# Edits to an antibody Fv against a DUF1858 domain-containing protein

Target, a DUF1858 domain-containing protein from Thermodesulfobacteriota: MSQGEAKQGLSGQSIVLDVIYQHRQTEAVFKDYERQTGRCICCQSLFDTLEQAAQAHGLDLAELLARLRAAIAAGPTK

Starting Fv, numbered sequentially along each chain: VH: EVTLKESGPALVKPTQTLTLTCTFSGFSLFTNDMEVGWIRQPPGKALEWLANIDDDDDKYYNPSLKNRLTISKDTSKNQVVLTMTNMDPVDTATYYCAREYNNVFYVWGQGTMVTVSS VL: DIQMTQSPSSLSASVGDRVTITCLASEDISGKLAWYQQKPGKAPKLLIYAANNRLSGVPSRFSGSGSGTDYTLTISSLQPEDFATYYCQQGDSSVLTFGGGTKVEIK

In silico complex, binder last:
Amino acid sequence: MSQGEAKQGLSGQSIVLDVIYQHRQTEAVFKDYERQTGRCICCQSLFDTLEQAAQAHGLDLAELLARLRAAIAAGPTK
Amino acid sequence: EVTLKESGPALVKPTQTLTLTCTFSGFSLFTNDMEVGWIRQPPGKALEWLANIDDDDDKYYNPSLKNRLTISKDTSKNQVVLTMTNMDPVDTATYYCAREYNNVFYVWGQGTMVTVSS
Amino acid sequence: DIQMTQSPSSLSASVGDRVTITCLASEDISGKLAWYQQKPGKAPKLLIYAANNRLSGVPSRFSGSGSGTDYTLTISSLQPEDFATYYCQQGDSSVLTFGGGTKVEIK
């Protein structure tokens, strides 16, 4: 998928909390990063932009966006 | 990014009802319930909380404004609406809407100035 | 209602000064305190939530501390862009209250 998903609103400027509110399945993506890094993104970066959270937690922003877009496209799992 | 913008009349006469609208734009957030609050600030004075509406549509009001306030969502228009009855010159203020979570206001609108005078 | 007593109401300081602003709650608020910065003509901006959690975009010279009823915002080395009004806000009850604000002015 090209850059159309960024034009639909999900970008580095999106706030972590808002992404989870819109698509609850995306919380799992942040939990996976917590397991890998030992840092609770939802605890410490809930009100941060995705770009700020990635910088604060040493994440690759492009990878984070790709995983979030994939979770959104897959839809709710619950 | 999700932004908020307040809209409503700049001038209201005493005793009239004020209706303010908070309009959301950006990443389709209004199709998922959002928590929103309203806060006002008289010129040169402190912030005063007015009302919150949560994702379960529960509503919370500043009790000092006793039954003057009504908050609601209009999901068809991506809006949250605040109504305040019996306006008085002391209600002259800048009115803000803000996105709220766990009683923290993390994104604020630009504010709209409402003057109450004859 | 939980009253928030913020002090001082105003202060004058020089660039480089350490600034301390306090907020006293009328009852225990269990650390559920936020700090906001407001510049003239602008909406408030969230700096710190849950007493000591600074947003990643907020400079590290800002810190929050406290528990129970006593809370403090500290600016370790005041910068020109920090001249603003600061508000605390408790979120422990369903009735939210702000402190009266602290205006930080250039000396």

All structures and binding effects were predicted computationally, not measured.

## Candidate 1: VL Y49W

VL Y49W scored above the starting design and was kept. The framework tyrosine had hydrogen-bonded to the target's C43 backbone and rested against F47. Tryptophan lost that bond but covered target C43, Q44, L46 and F47, suggesting that broader packing outweighed the loss.

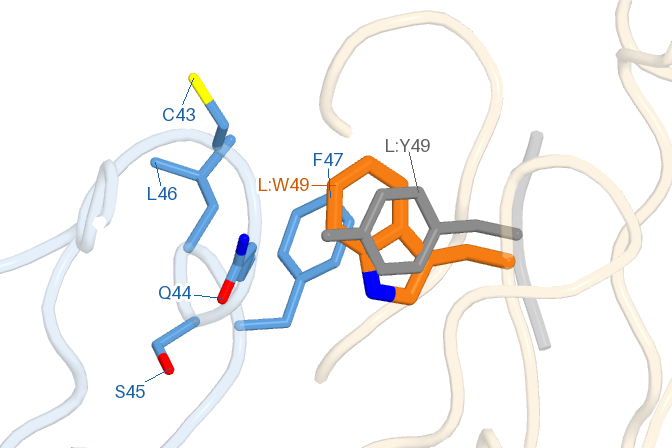
VL Y49W (old side chain gray, new orange) beside target residues C43 to F47 (blue). The close-ups each come from a single predicted structure, whose polar contacts are dashed; the description keeps to bonds found in a majority of the models.

## Candidate 2: VH F27E/E35L/R99N, VL S56H

This candidate scored far below the best design so far and had no reliable pose. Possible causes included losing the salt bridge from VH R99 to target D18 and the side-chain hydrogen bond from VL S56 to target D48.

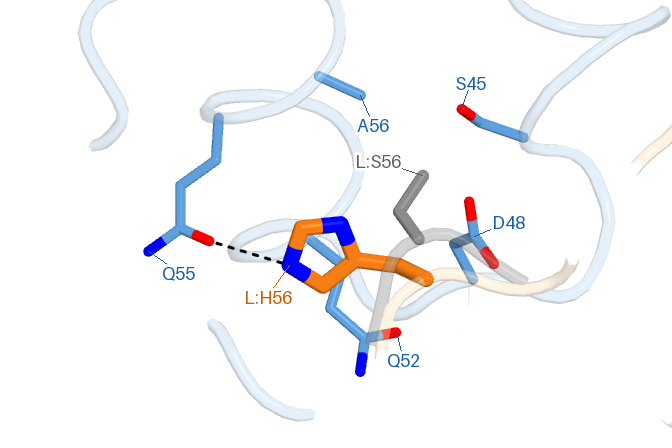
VL S56H with target S45, D48 and Q52.

## Candidate 3: VH D33R/Y60V/Y101F, VL W49Y

A much weaker binder was expected from these edits, and the pose shifted. VH R33 replaced a salt bridge to target R24 with a like-charge pairing, VH F101 no longer reached target Y21, and VL Y49 gave up the tryptophan's broad packing. VH position 60 made no lasting contact either way.

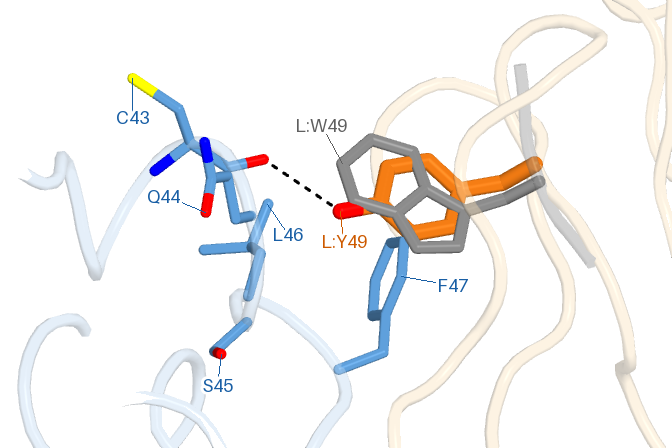
VL W49Y with target C43 to F47.

## Candidate 4: VH Y101H, VL S56G

This pair scored above the best design so far and was carried forward. In CDR-H3, histidine stayed against target L17 and F47 but traded packing with Y21 and L46 for a hydrogen bond to Y21. In CDR-L2, glycine lost serine's side-chain bond, while its backbone bonded to both target D48 and Q52. The new bonds may have outweighed the losses, which included VL L46's contact with target F47.

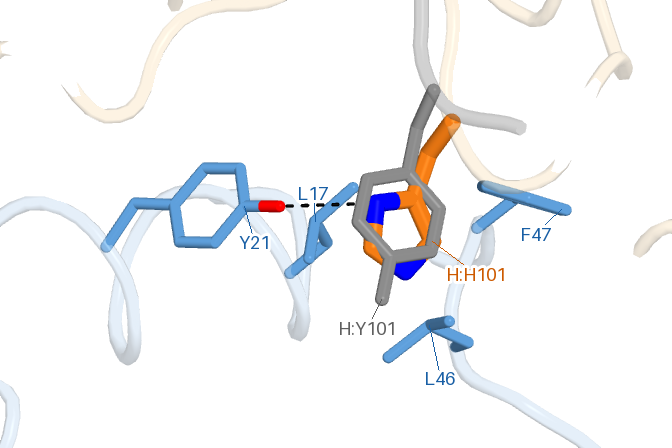
VH Y101H with target L17, Y21, L46 and F47.

## Candidate 5: VH F30S/V104I

VH F30S/V104I scored about level with the best design so far and was not kept. VH position 30 remained unengaged, and VH I104 met target F47 as valine had, apparently gaining little from its extra carbon.

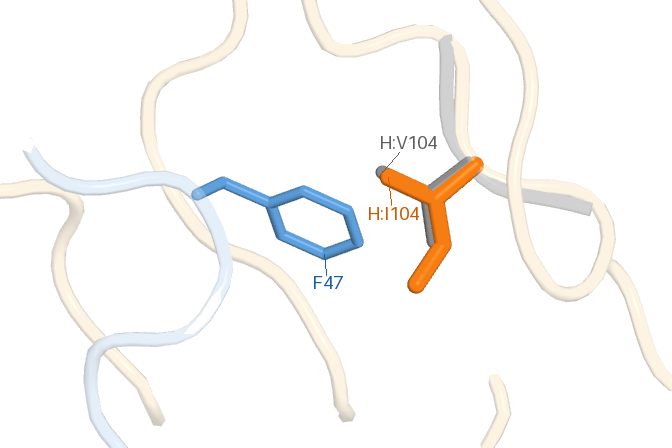
VH V104I with target F47.

## Candidate 6: VH T31K/D33R/H101F, VL W49Y

This combination was expected to be a far weaker binder and could not be placed reliably. It removed the groups behind VH D33's salt bridge to target R24, VH H101's hydrogen bond to target Y21 and VL W49's broad packing, any of which might have mattered.

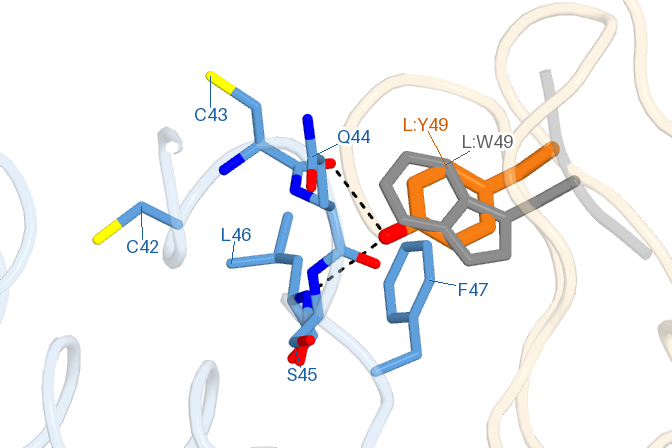
VL W49Y with target C42 to F47.

## Candidate 7: VH R99Y/V104I/Y106A, VL L55Y

These edits scored far below the best design so far, leaving the pose uncertain. VH R99 and Y106 had both bonded to target D18, and the tyrosine had also covered target I15, L17 and F47. Depriving the aspartate of both partners was plausibly costly.

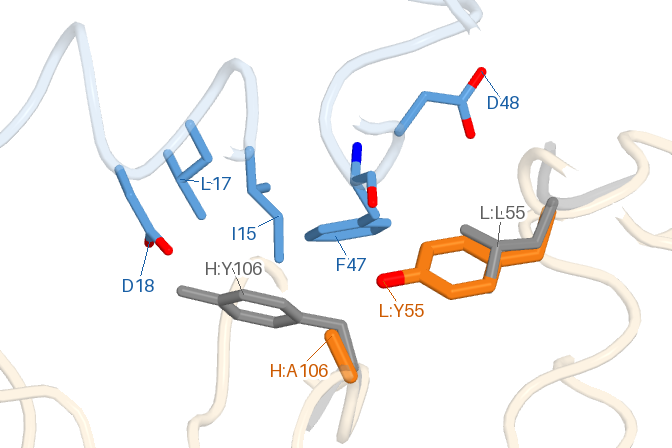
VH Y106A and VL L55Y, overlaid on the earlier pose, with target I15, L17, D18, F47 and D48.

## Candidate 8: VH V104N, VL L55Q

The prediction for this pair was a weaker binder. Both original aliphatic side chains had lain against target F47. VH N104 still did, whereas VL Q55 hydrogen-bonded to its backbone instead. Polar amides probably suited the phenyl ring less well.

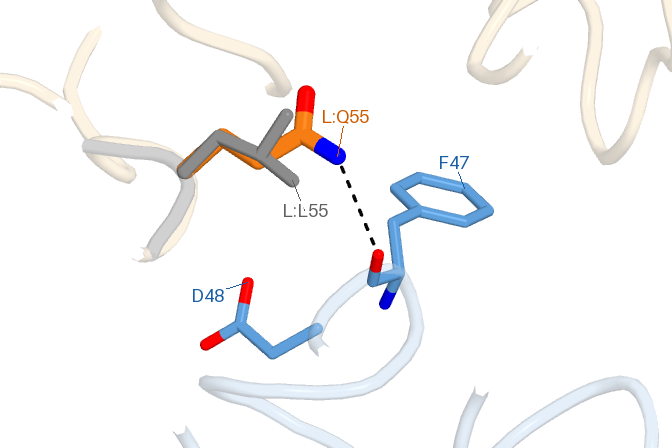
VL L55Q with target F47 and D48.

## Candidate 9: VH T31I/D33L/V104F, VL N53Y

This set scored below the best design so far. VH L33 lost the salt bridge to target R24 and only grazed target Y21. VH F104 still met target F47, VL Y53 remained peripheral, and VH I31 made no stable contact. VH F27 moved from target Q22 to G9, and new packing of VH F30 against target D18 and Q22 apparently did not compensate.

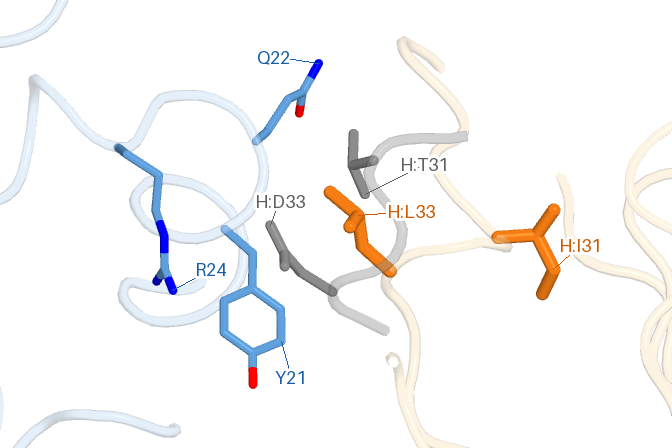
VH T31I/D33L with target Y21, Q22 and R24.

## Candidate 10: VH F27Y/Y106P

With VH F27Y/Y106P, the Fv was expected to be a much weaker binder, and no dependable pose emerged. Proline could offer target D18 no hydroxyl and may have distorted CDR-H3, although the edit to VH F27, beside target Q22, could also have contributed.

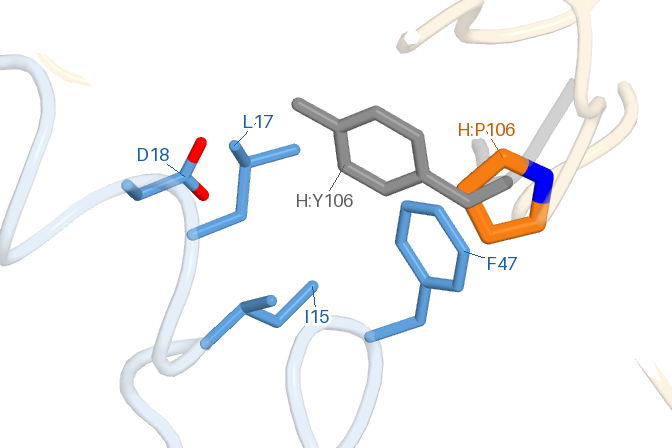
VH Y106P with target I15, L17, D18 and F47.

## Candidate 11: VH F30S/N32D/D33R/M34F

These CDR-H1 edits scored above the best design so far and were all retained. VH R33 gave up the salt bridge to target R24 but stayed against target Y21, adding a hydrogen bond between their backbones. VH D32 newly reached target Q22, VH F34 brushed target Y21, and VH S30 remained unengaged. A better fit of the whole loop may explain the gain; the salt bridge was evidently dispensable here.

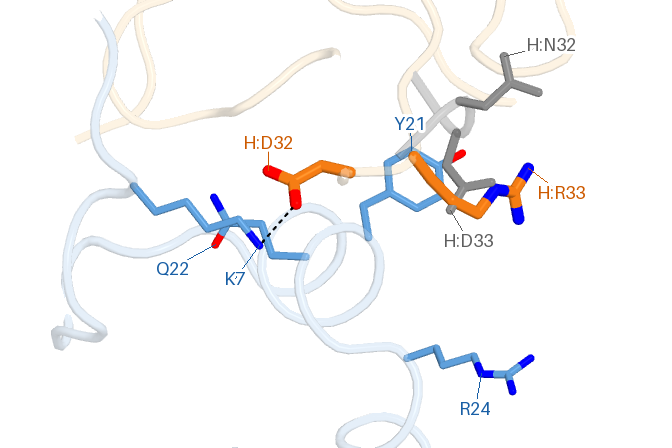
VH N32D/D33R with target K7, Y21, Q22 and R24.

## Candidate 12: VH H101F, VL W49Y

Together, these edits scored far below the best design so far. VH F101 contacted target L17, Y21, L46 and F47 but could not hydrogen-bond to Y21. VL Y49 regained its bond to the target's C43 backbone while losing Q44 and L46, and VH V2 newly touched target D18. Candidates 3 and 6 also carried VH F101 with VL Y49, implicating that pairing without separating its members.

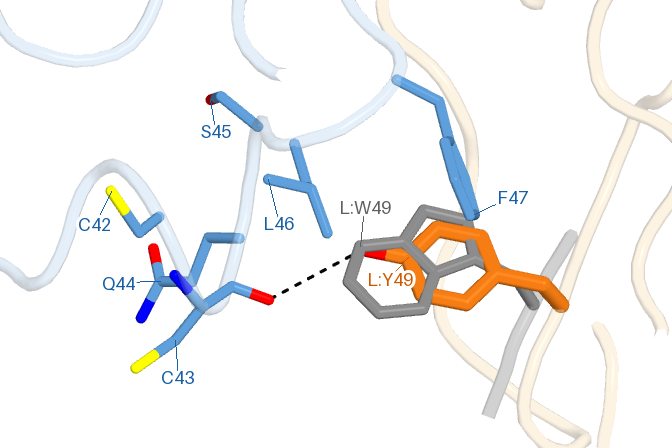
VL W49Y with target C42 to F47.

## Candidate 13: VH R33L/R99N/H101R, VL W49I

A far weaker binder was predicted, with no trustworthy pose. The edits removed target D18's salt-bridge partner, shrank VL position 49 and put a long, charged side chain where VH H101 had met target L17 and F47. Their individual costs were unresolved.

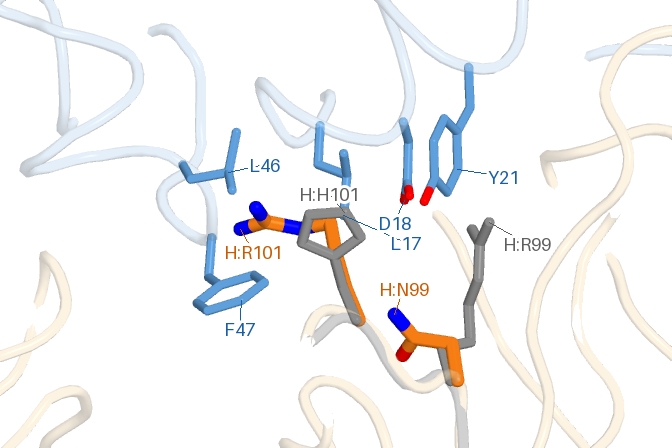
VH R99N/H101R, overlaid on the earlier pose, with target L17, D18, Y21, L46 and F47.

## Candidate 14: VH G26Q/Y106V

VH G26Q/Y106V scored far below the best design so far and left the binding mode undefined. Valine, though hydrophobic, lacked tyrosine's reach and hydroxyl. Glutamine may also have disturbed the backbone hydrogen bond from VH G26 to target Q22.

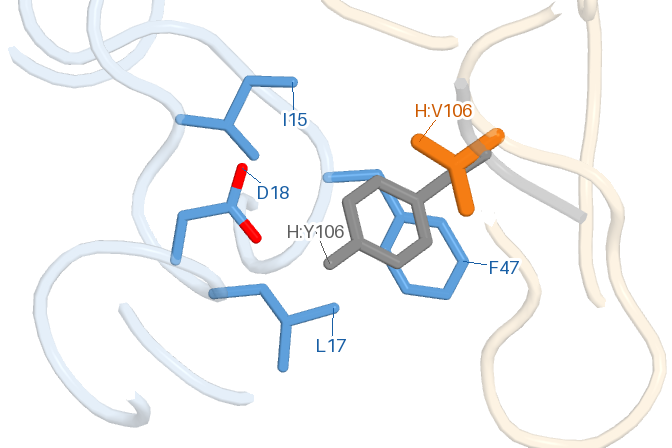
VH Y106V with target I15, L17, D18 and F47.

## Candidate 15: VH G26P/S28Y/R33K/Y106A

This variant was expected to be a much weaker binder, and its placement was uncertain. Alanine removed the ring that had covered target I15, L17 and F47, while proline may have strained CDR-H1 near target Q22.

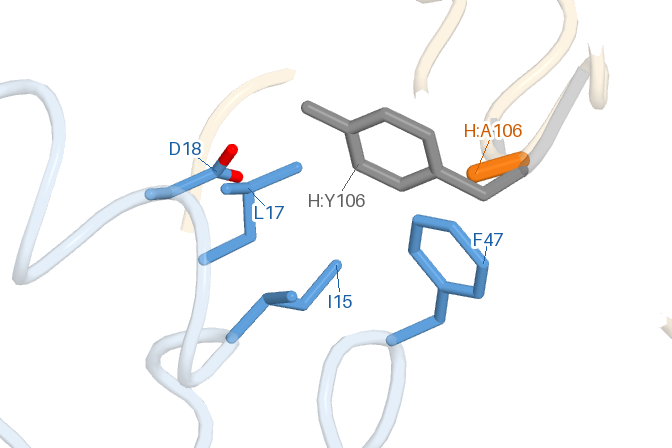
VH Y106A, overlaid on the earlier pose, with target I15, L17, D18 and F47.

## Candidate 16: VH H101Y/V104I

VH H101Y/V104I scored below the best design so far. Tyrosine recovered packing against target Y21 and L46 but lost the hydrogen bond to Y21, while isoleucine stayed on target F47. Because VH V104I had appeared in the neutral candidate 5, the tyrosine was the likelier cause.

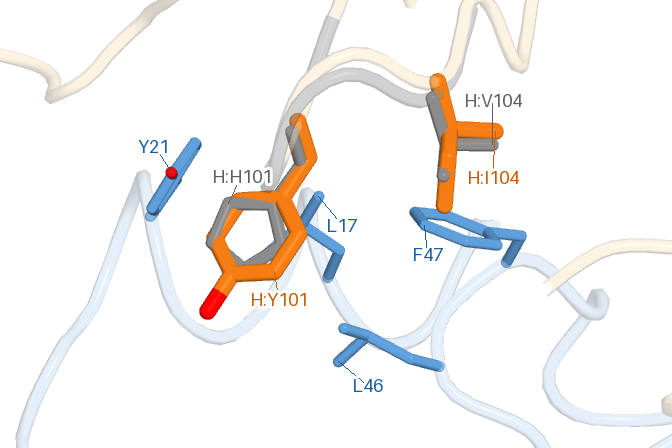
VH H101Y/V104I with target L17, Y21, L46 and F47.

## Candidate 17: VH H101Y, VL G56S

Reversing candidate 4's edits was expected to give a weaker binder. Target Y21 lost hydrogen bonds from VH H101 and E35, and VL W49 lost contact with target Q44. VL S56 regained its side-chain bond to target D48 but only packed against Q52. The result was consistent with target Y21 preferring polar partners to extra bulk.

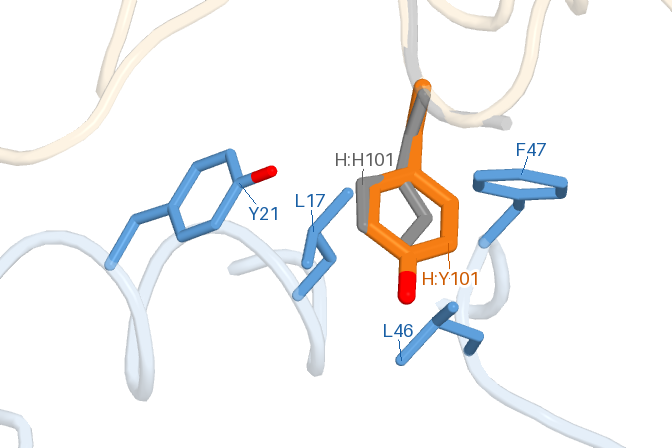
VH H101Y with target L17, Y21, L46 and F47.

## Candidate 18: VH T31S/Y106W, VL L55M/G56L

This combination scored far below the best design so far and gave no credible pose. Tryptophan kept an aromatic ring but lacked the hydroxyl suited to target D18. The VL edits may also have unsettled contacts with target F47, D48 and Q52.

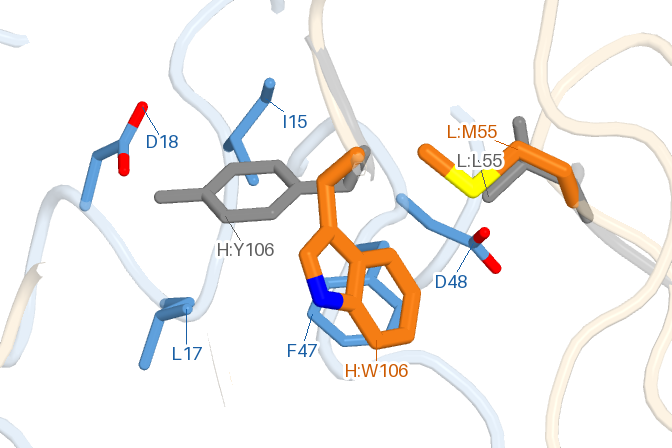
VH Y106W and VL L55M, overlaid on the earlier pose, with target I15, L17, D18, F47 and D48.

## Final design and target preferences

Candidate 11 was best overall, carrying VH F30S/N32D/D33R/M34F/Y101H and VL Y49W/S56G. It scored far above the start, with a confidently predicted interface.

Final sequence: VH: EVTLKESGPALVKPTQTLTLTCTFSGFSLSTDRFEVGWIRQPPGKALEWLANIDDDDDKYYNPSLKNRLTISKDTSKNQVVLTMTNMDPVDTATYYCAREHNNVFYVWGQGTMVTVSS VL: DIQMTQSPSSLSASVGDRVTITCLASEDISGKLAWYQQKPGKAPKLLIWAANNRLGGVPSRFSGSGSGTDYTLTISSLQPEDFATYYCQQGDSSVLTFGGGTKVEIK

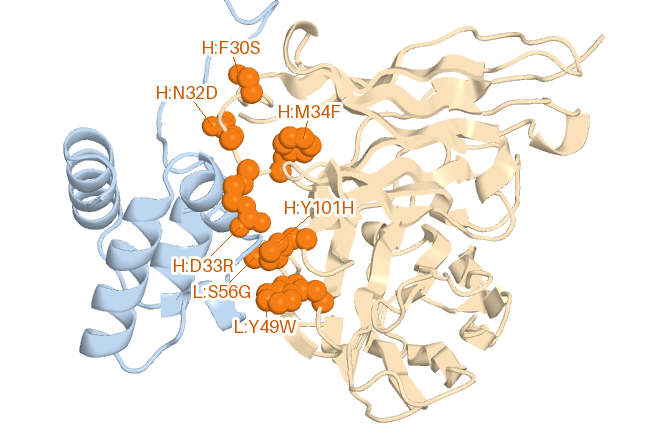
The final complex, with the target pale blue, the binder pale orange and side chains differing from the start as orange spheres.

The predictions favored a hydrophobic surround for target F47: tryptophan at VL 49, the only edit tested alone, with leucine at VL 55 and valine or isoleucine at VH 104. For target D18, they favored arginine at VH 99 and tyrosine at VH 106. Every candidate replacing either scored far lower and lacked a reliable pose, although each carried other edits too.

Around target Y21 and Q22, they favored hydrogen bonds from VH H101, VH E35 and the CDR-H1 backbone. Near target D48 and Q52, they favored backbone bonding through glycine at VL 56. Combinations they disfavored included amides at VH 104 and VL 55, phenylalanine at VH 101 with tyrosine at VL 49, and those restoring tyrosine at VH 101.